# A minibinder against the UPF0102 protein HNR45_000256

A methionine on a helix of the bacterial UPF0102 protein HNR45_000256 lies at the centre of the site this 79-residue minibinder covers. Nonpolar side chains surround it, with an arginine and a lysine to one side and a loop glutamate to the other. Every structure and outcome here is computed, and none is confirmed by experiment.

Target sequence: MSRHNDLGAEGEALAASYLETQGYCIQARNFRSGKGEIDIIASDGDTIVFVEVKTRSTARFGLPREAVTPFKQNMLRKTAMAYLVQLSKEIPCRFDVVEIQIHANGTYQLNQLKNAF

Starting binder: NPDYPGLTDEQIRELTRRGLDALRRLARAGGSGQDMADALVDILAEVGEANGFDARQSLSAFPLLRRALIRFRRAQAAQ

Predicted complex (target, then binder):
């Protein structure tokens, strides 16, 4: 089994669990449309939230946060718009990034960046 | 414009016009919902590059184009 695949799935599970503790309702995970994929689609009250999860296992504090590239942002926007085409309703939406740093001792740090792009 | 922070009324009209025109062309050609989503985001990228959109303007342009899609689909359903 690949440890890298396990890390990503672990991060997404942590992000989904966190969002639920914050009162979000998870609508979909790993939603795919066209050539894109969105890790988590959630509801924050009346707002649809498209979530990109970024997980790291590097223990060094102070490393620069990696931004979602413009190419990735547009792929996420296309995937999100395709999801929204199905809804017909004018529901507010936003894009968030959830960053997760998993430490060697099994603890983690999580940061949610609202309206990231 | 308070509904779309960072966008001028002219930018709102341009994005809306280009969005509706693209949706009409795709509907006539039998385009899929994914084709429509792709076209709208491509318009956002093209207009954003031409106008030097910052993050705030891009945040406004996405829901603006989503609204154009909803208006288009409502008009189609009424026909």
């Amino acid at each position: 089994m690949s440890r890298h695949n396990d890390l990503g799935a672990e991060g997404e599970a942590l992000a989904a669990s966190y969002l639920e503790t914050q009162g979000y309702c998870i609508q979909a995970r790993n939603f795919r449309s066209g050539k894109g994929e969105i890790d988590i689609i959630a509801s924050d009250g009346d707002t649809i939230v498209f979530v990109e999860v970024k997980t790291r296992s590097t223990a060094r504090f102070g490393l620069p946060r990696e931004a979602v590239t413009p190419f990735k942002q547009n792929m996420l926007r296309k995937t999100a718009m395709a999801y929204l085409v199905q809804l017909s309703k004018e529901i507010p939406c936003r894009f968030d990034v959830v960053e997760i740093q998993i430490h060697a001792n099994g603890t983690y740090q999580l940061n949610q960046l609202k309206n990231a792009f | 414009n308070p509904d779309y922070p960072g966008l001028t009324d002219e930018q709102i009209r341009e994005l809306t016009r280009r969005g509706l025109d693209a949706l009409r062309r795709l509907a006539r050609a039998g385009g899929s919902g994914q084709d429509m989503a792709d076209a709208l985001v491509d318009i956002l990228a093209e207009v954003g590059e031409a106008n030097g959109f910052d993050a705030r303007q891009s945040l406004s342009a996405f829901p603006l184009l989503r609204r154009a899609l909803i208006r288009f689909r409502r008009a189609q359903a009424a026909q």

The binder meets the target through its second and third helices. Its Ala37, Leu40, Phe62, Arg66 and Leu69 all rest against the target's methionine, Met81. Each variant makes one replacement in the running best, initially the starting binder, and is compared with it.

## V41L

By the model's reckoning, the V41L variant is a far weaker binder than the running best. Val41, on binder helix 2, fits against target Asn74, Arg77 and Lys78. With leucine there, the binder cannot be placed reliably on the target. The longer side chain may not fit the space, and valine stays.

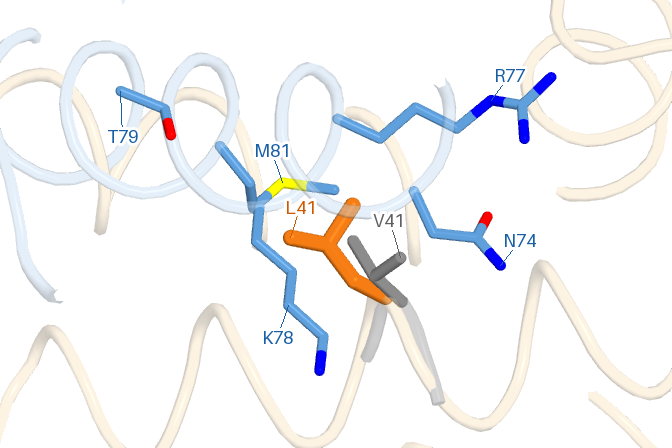
V41L laid onto the earlier design's pose, with the old side chain gray, the new one orange, and target Asn74, Arg77, Lys78, Thr79 and Met81 blue. Only one of the repeated predictions is pictured each time, with dashes for its possible hydrogen bonds; only those that persist from model to model count as bonds in the text.

## A45S

Next to the running best, the A45S variant is predicted to bind the target worse. Ala45, a turn further along helix 2, grazes target Asn74, whereas serine grazes Lys78. The hydroxyl gains no hydrogen bond to the target, and binder Arg67 loses its distant salt bridge to target Glu90, for no evident local reason. Alanine is kept.

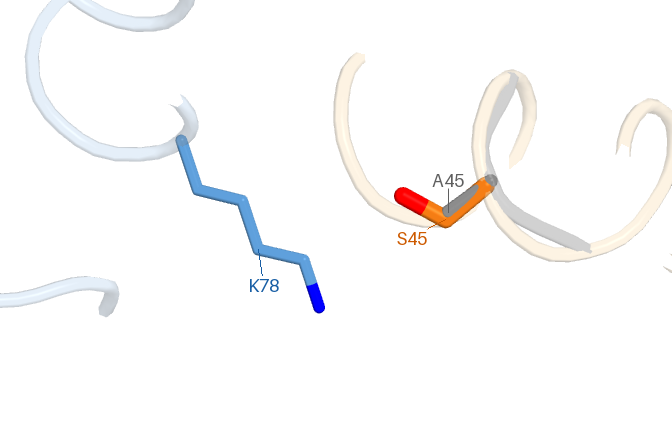
A45S beside target Lys78, with the old binder laid onto the new pose.

## L40W

With L40W, the modelled association with the target seems to deteriorate sharply. Leu40 of helix 2 lies against target Met81, and the tryptophan variant has no dependable docked position. The rigid indole is probably too bulky so near the centre of the site, and leucine remains.

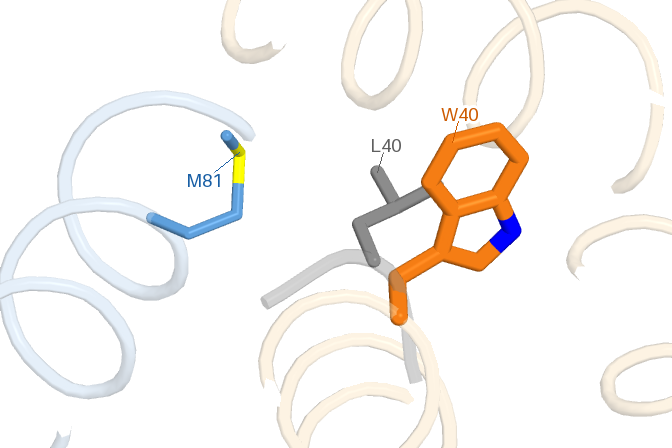
L40W beside target Met81.

## A45L

The predicted interface for A45L is likely far worse than that of the running best. Leucine makes real contact with target Asn74, which alanine only brushes, but binder Val41 loses its own contact there. The added bulk appears to displace existing packing. Alanine stays, having outranked both a polar and a larger nonpolar replacement.

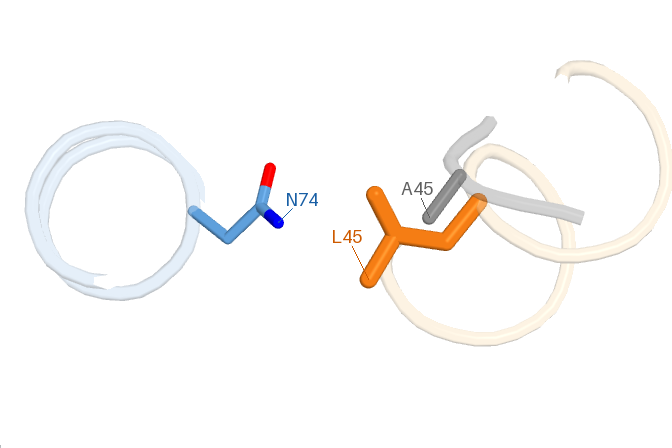
A45L beside target Asn74.

## I70L

By the model's reckoning, the I70L variant is about as good a binder as the running best. Either isomer at this helix 3 position leans on target Glu90, which suggests that the loop is indifferent to where the side chain branches. Isoleucine is retained.

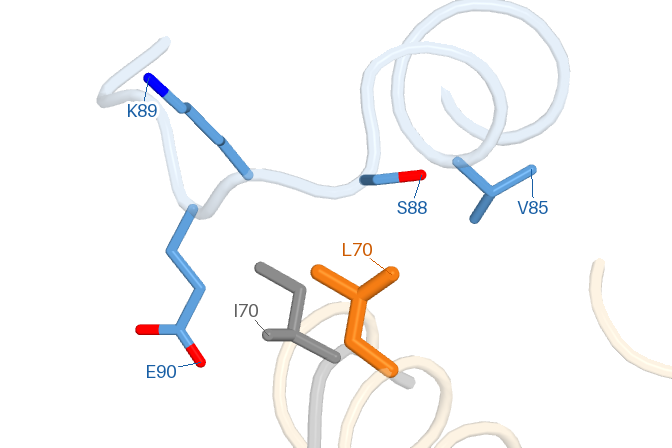
I70L with target Val85, Ser88, Lys89 and Glu90.

## D38L

Next to the running best, the D38L variant is expected to bind far worse. Both side chains reach from helix 2 to target Lys78, but leucine offers that cation no opposite charge. Binder Gln34 also stops packing against target Ser33 and Gly34, while binder Val41 exchanges target Asn74 for Met81. Losing the attraction may reseat the helix, and aspartate stays.

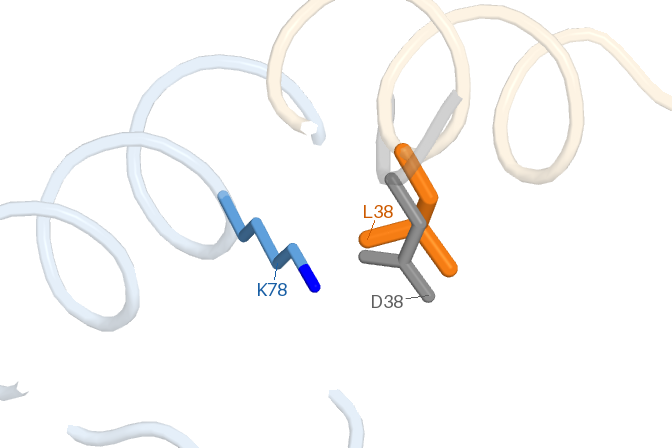
D38L beside target Lys78.

## G33V

With G33V, the computed association seems to improve. Binder Gly33, on helix 2, has no side chain and scarcely reaches target Val85. Valine settles against it, plausibly burying nonpolar surface that glycine leaves uncovered, and no other contact is lost. G33V becomes the running best.

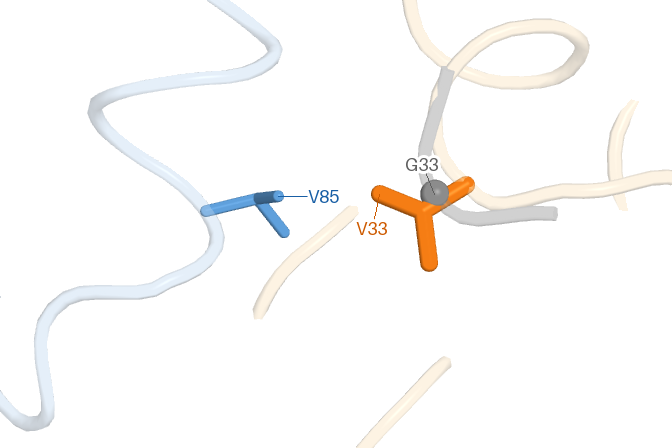
G33V beside target Val85.

## D42L

The modelled interface for D42L is likely worse than that of the running best. Asp42 of helix 2 forms a salt bridge with target Lys78, a residue that leucine hardly meets. Closer contact between binder Leu40 and target Met81 apparently does not repay the lost ion pair, so aspartate is kept.

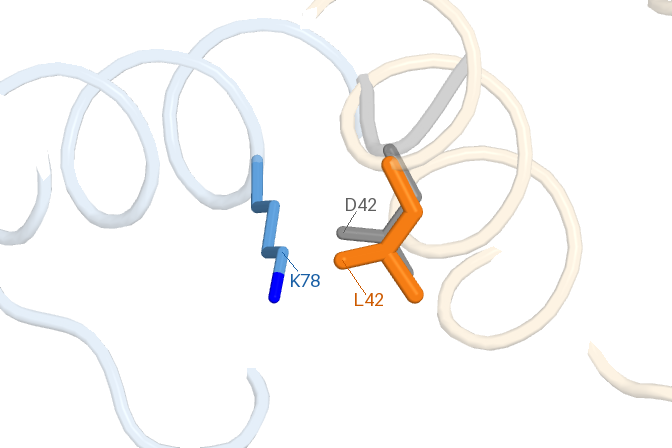
D42L beside target Lys78.

## Q34Y

The model rates the Q34Y variant a weaker binder than the running best. From helix 2, Gln34 hydrogen-bonds to target Ser33 and the backbone of target Gly34. Tyrosine gives up both bonds and lies on target Ala82, which binder Ala37 no longer contacts; binder Leu69 also leaves target Met81. A flexible amide seems to suit this polar patch better than a ring, and glutamine remains.

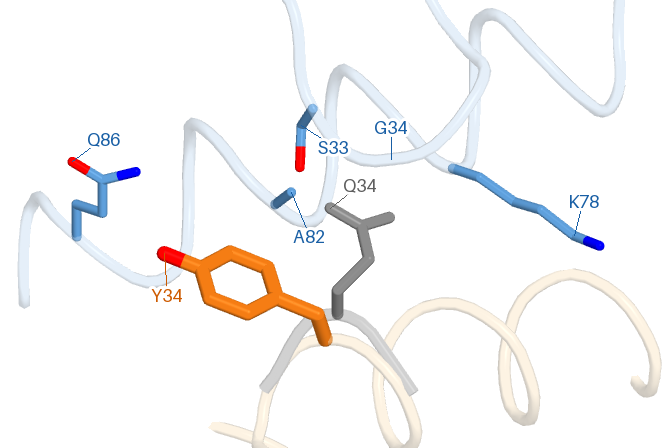
Q34Y with target Ser33, Gly34, Lys78, Ala82 and Gln86.

## F62H

Next to the running best, the F62H variant is predicted to bind far worse. Phe62 of helix 3 nestles between the target's helix and strand, among Arg77, Met81, Leu84, Cys93 and Phe95. Histidine holds no lasting contact, probably because its smaller, polar ring matches this largely nonpolar pocket poorly. The binder shifts, its Val33, Leu59 and Arg66 each losing packing. Phenylalanine stays.

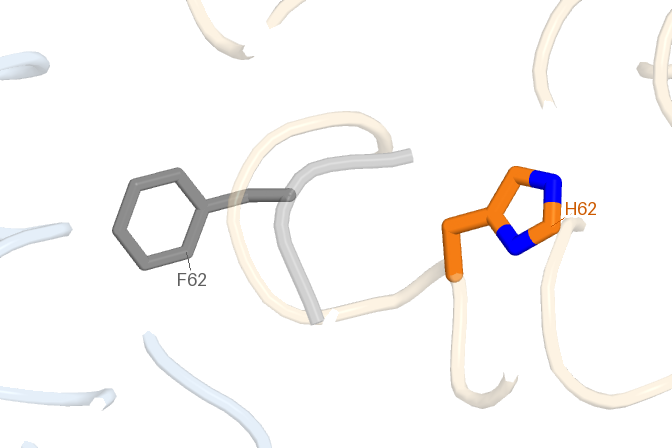
F62H, with the old binder laid onto the new pose and no target residue near enough to draw.

## L40Y

With L40Y, the predicted association seems to deteriorate greatly. Leu40 only skims target Met81 in the running best, yet tyrosine finds no consistent partner at all. Binder Gln34 loses its bond to the target's Gly34 backbone, and binder Ala37 parts from target Ala82. Together with tryptophan, this suggests little room for a large aromatic group. Leucine is retained.

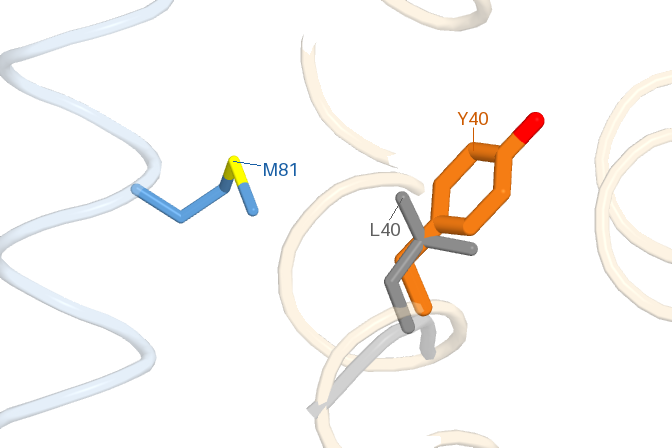
L40Y beside target Met81.

## R66T

The computed interface for R66T is likely better than that of the running best. Arg66 stretches from helix 3 across target Met81, Leu84, Glu90 and Ile91, hydrogen-bonding to the backbone of Lys89 and Ile91. Threonine keeps only Met81 and Leu84.

Elsewhere, binder Gln34 gains a bond to the target's Lys78 backbone, and binder Leu40 and Ile70 close on target Met81 and Val85 respectively, although binder Ala37 leaves target Ala82. A shorter side chain may let both helices seat more snugly, outweighing the lost bonds to the loop. R66T is carried forward with G33V.

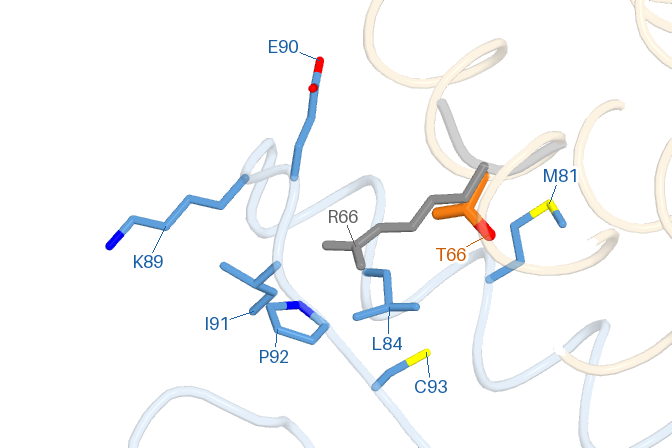
R66T with target Met81, Leu84 and Lys89 through Cys93.

## A37I

By the model's reckoning, the A37I variant binds about as well as the running best. Ala37 of helix 2 touches target Met81; isoleucine adds Lys78 and Ala82, and binder Asp38 forms a salt bridge with that lysine. However, binder Val33 loses target Val85 and binder Gln34 loses target Ser33. Gains and losses appear to cancel, and alanine stays.

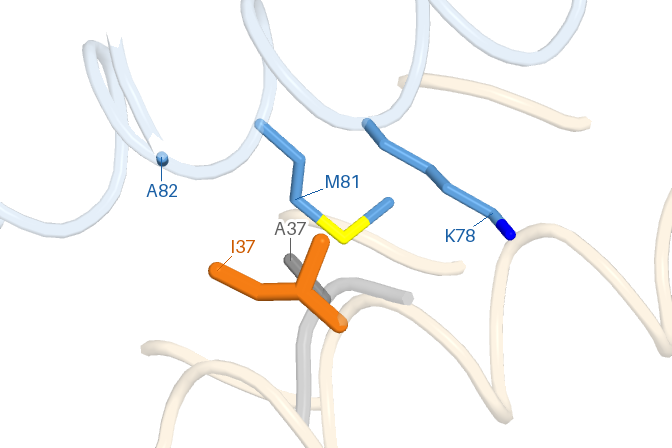
A37I with target Lys78, Met81 and Ala82.

## T66S

Next to the running best, the T66S variant is expected to bind about equally well. Lacking threonine's methyl group, serine keeps target Met81 but loses Leu84, which binder Ile70 now contacts. Smallness may matter more here than exact shape. Threonine remains.

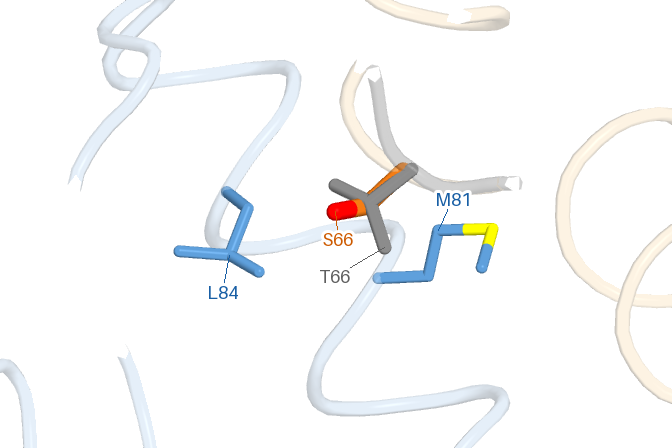
T66S with target Met81 and Leu84.

## F62K

With F62K, the modelled association seems to weaken severely. In the running best, the pocket around Phe62 also includes target Ala80. Of that pocket, lysine meets only Arg77, bringing like charges together, and binder Thr66 loses target Met81. Lost packing and repulsion may both contribute. Phenylalanine is kept.

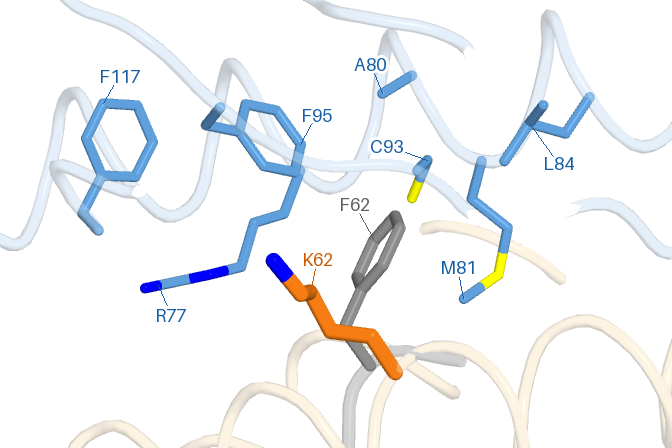
F62K with target Arg77, Ala80, Met81, Leu84, Cys93, Phe95 and Phe117.

## F62E

The predicted interface for F62E is likely far worse than that of the running best. Glutamate forms a salt bridge with target Arg77 but abandons the rest of the pocket. Binder Val41 gains target Met81 as binder Thr66 loses it, and binder Gln34 loses its bond to target Gly34. Since histidine and both charges fare badly, the common cause is probably the missing nonpolar ring. Phenylalanine stays.

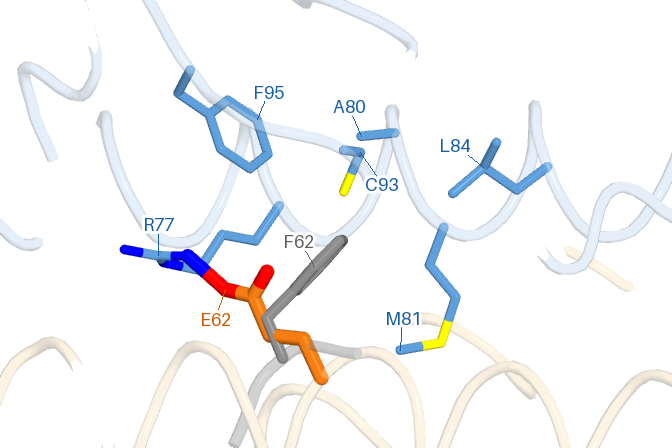
F62E with target Arg77, Ala80, Met81, Leu84, Cys93 and Phe95.

## P63Q

The model rates the P63Q variant a stronger binder than the running best. Pro63 of helix 3 has no persistent target contact, whereas glutamine rests on target Cys93. Binder Leu59 also gains target Cys93 and Arg94, and binder Ala55 reaches target Phe117. Proline cannot donate a helical backbone hydrogen bond, so its removal may help the helix lie along the target's strand. P63Q joins the running best.

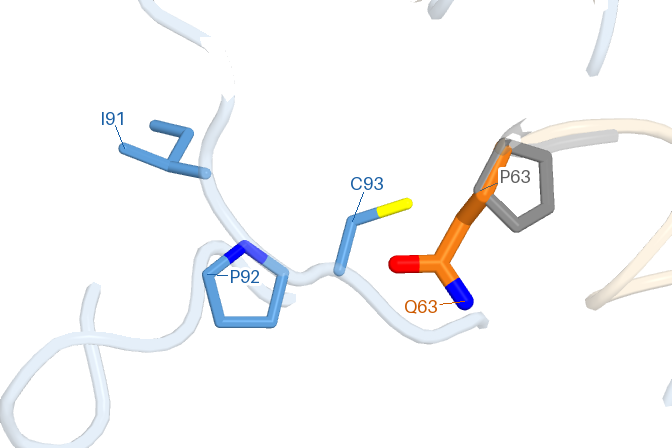
P63Q with target Ile91, Pro92 and Cys93.

## A37F

Next to the running best, the A37F variant is predicted to bind about equally well. The ring extends alanine's contact with target Met81 to Ala82 and Val85. Binder Asp38 gains a salt bridge to target Lys78, and binder Leu44 meets target Arg77. As with isoleucine, though, binder Val33 and Gln34 lose target Val85 and Ser33 respectively. Bulk here seems merely to trade contacts, and alanine is retained.

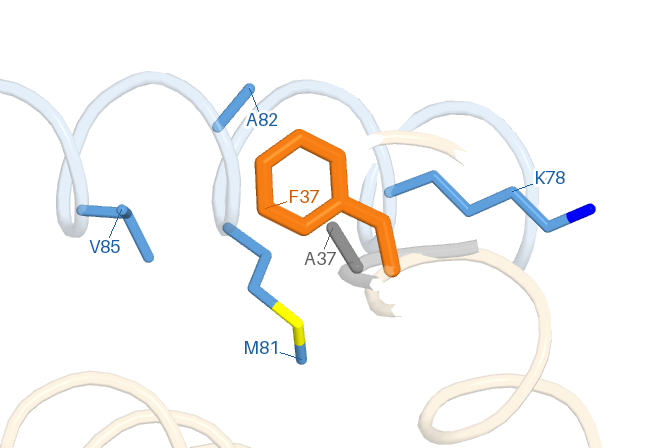
A37F with target Lys78, Met81, Ala82 and Val85.

## G33V/R66T/P63Q

The best design of the series is G33V/R66T/P63Q. It is predicted to bind far better than the starting binder, and its interface is modelled with confidence.

Final binder: NPDYPGLTDEQIRELTRRGLDALRRLARAGGSVQDMADALVDILAEVGEANGFDARQSLSAFQLLTRALIRFRRAQAAQ

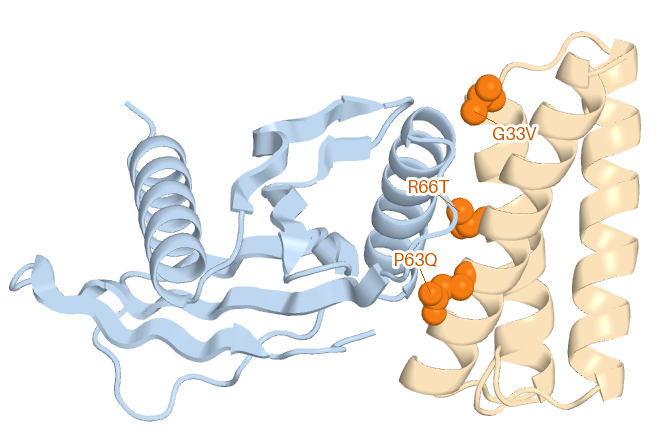
The whole final complex, with the target pale blue, the binder pale orange and the G33V/R66T/P63Q side chains as orange spheres.

## What this target wants from a binder

On binder helix 3, the predictions favor phenylalanine at 62, filling the pocket beside target Met81; histidine and charged residues are to be avoided there, even when a salt bridge forms. They prefer glutamine to proline at 63, and a small threonine or serine to arginine at 66. Position 70 accepts isoleucine or leucine.

On helix 2, they favor valine at 33 against target Val85, a hydrogen-bonding glutamine at 34, and aspartates rather than leucines at 38 and 42, facing target Lys78. Position 37 tolerates larger nonpolar groups without net gain. Leu40, Val41 and Ala45 are best left at their present size, since every enlargement tried at those positions weakens predicted binding.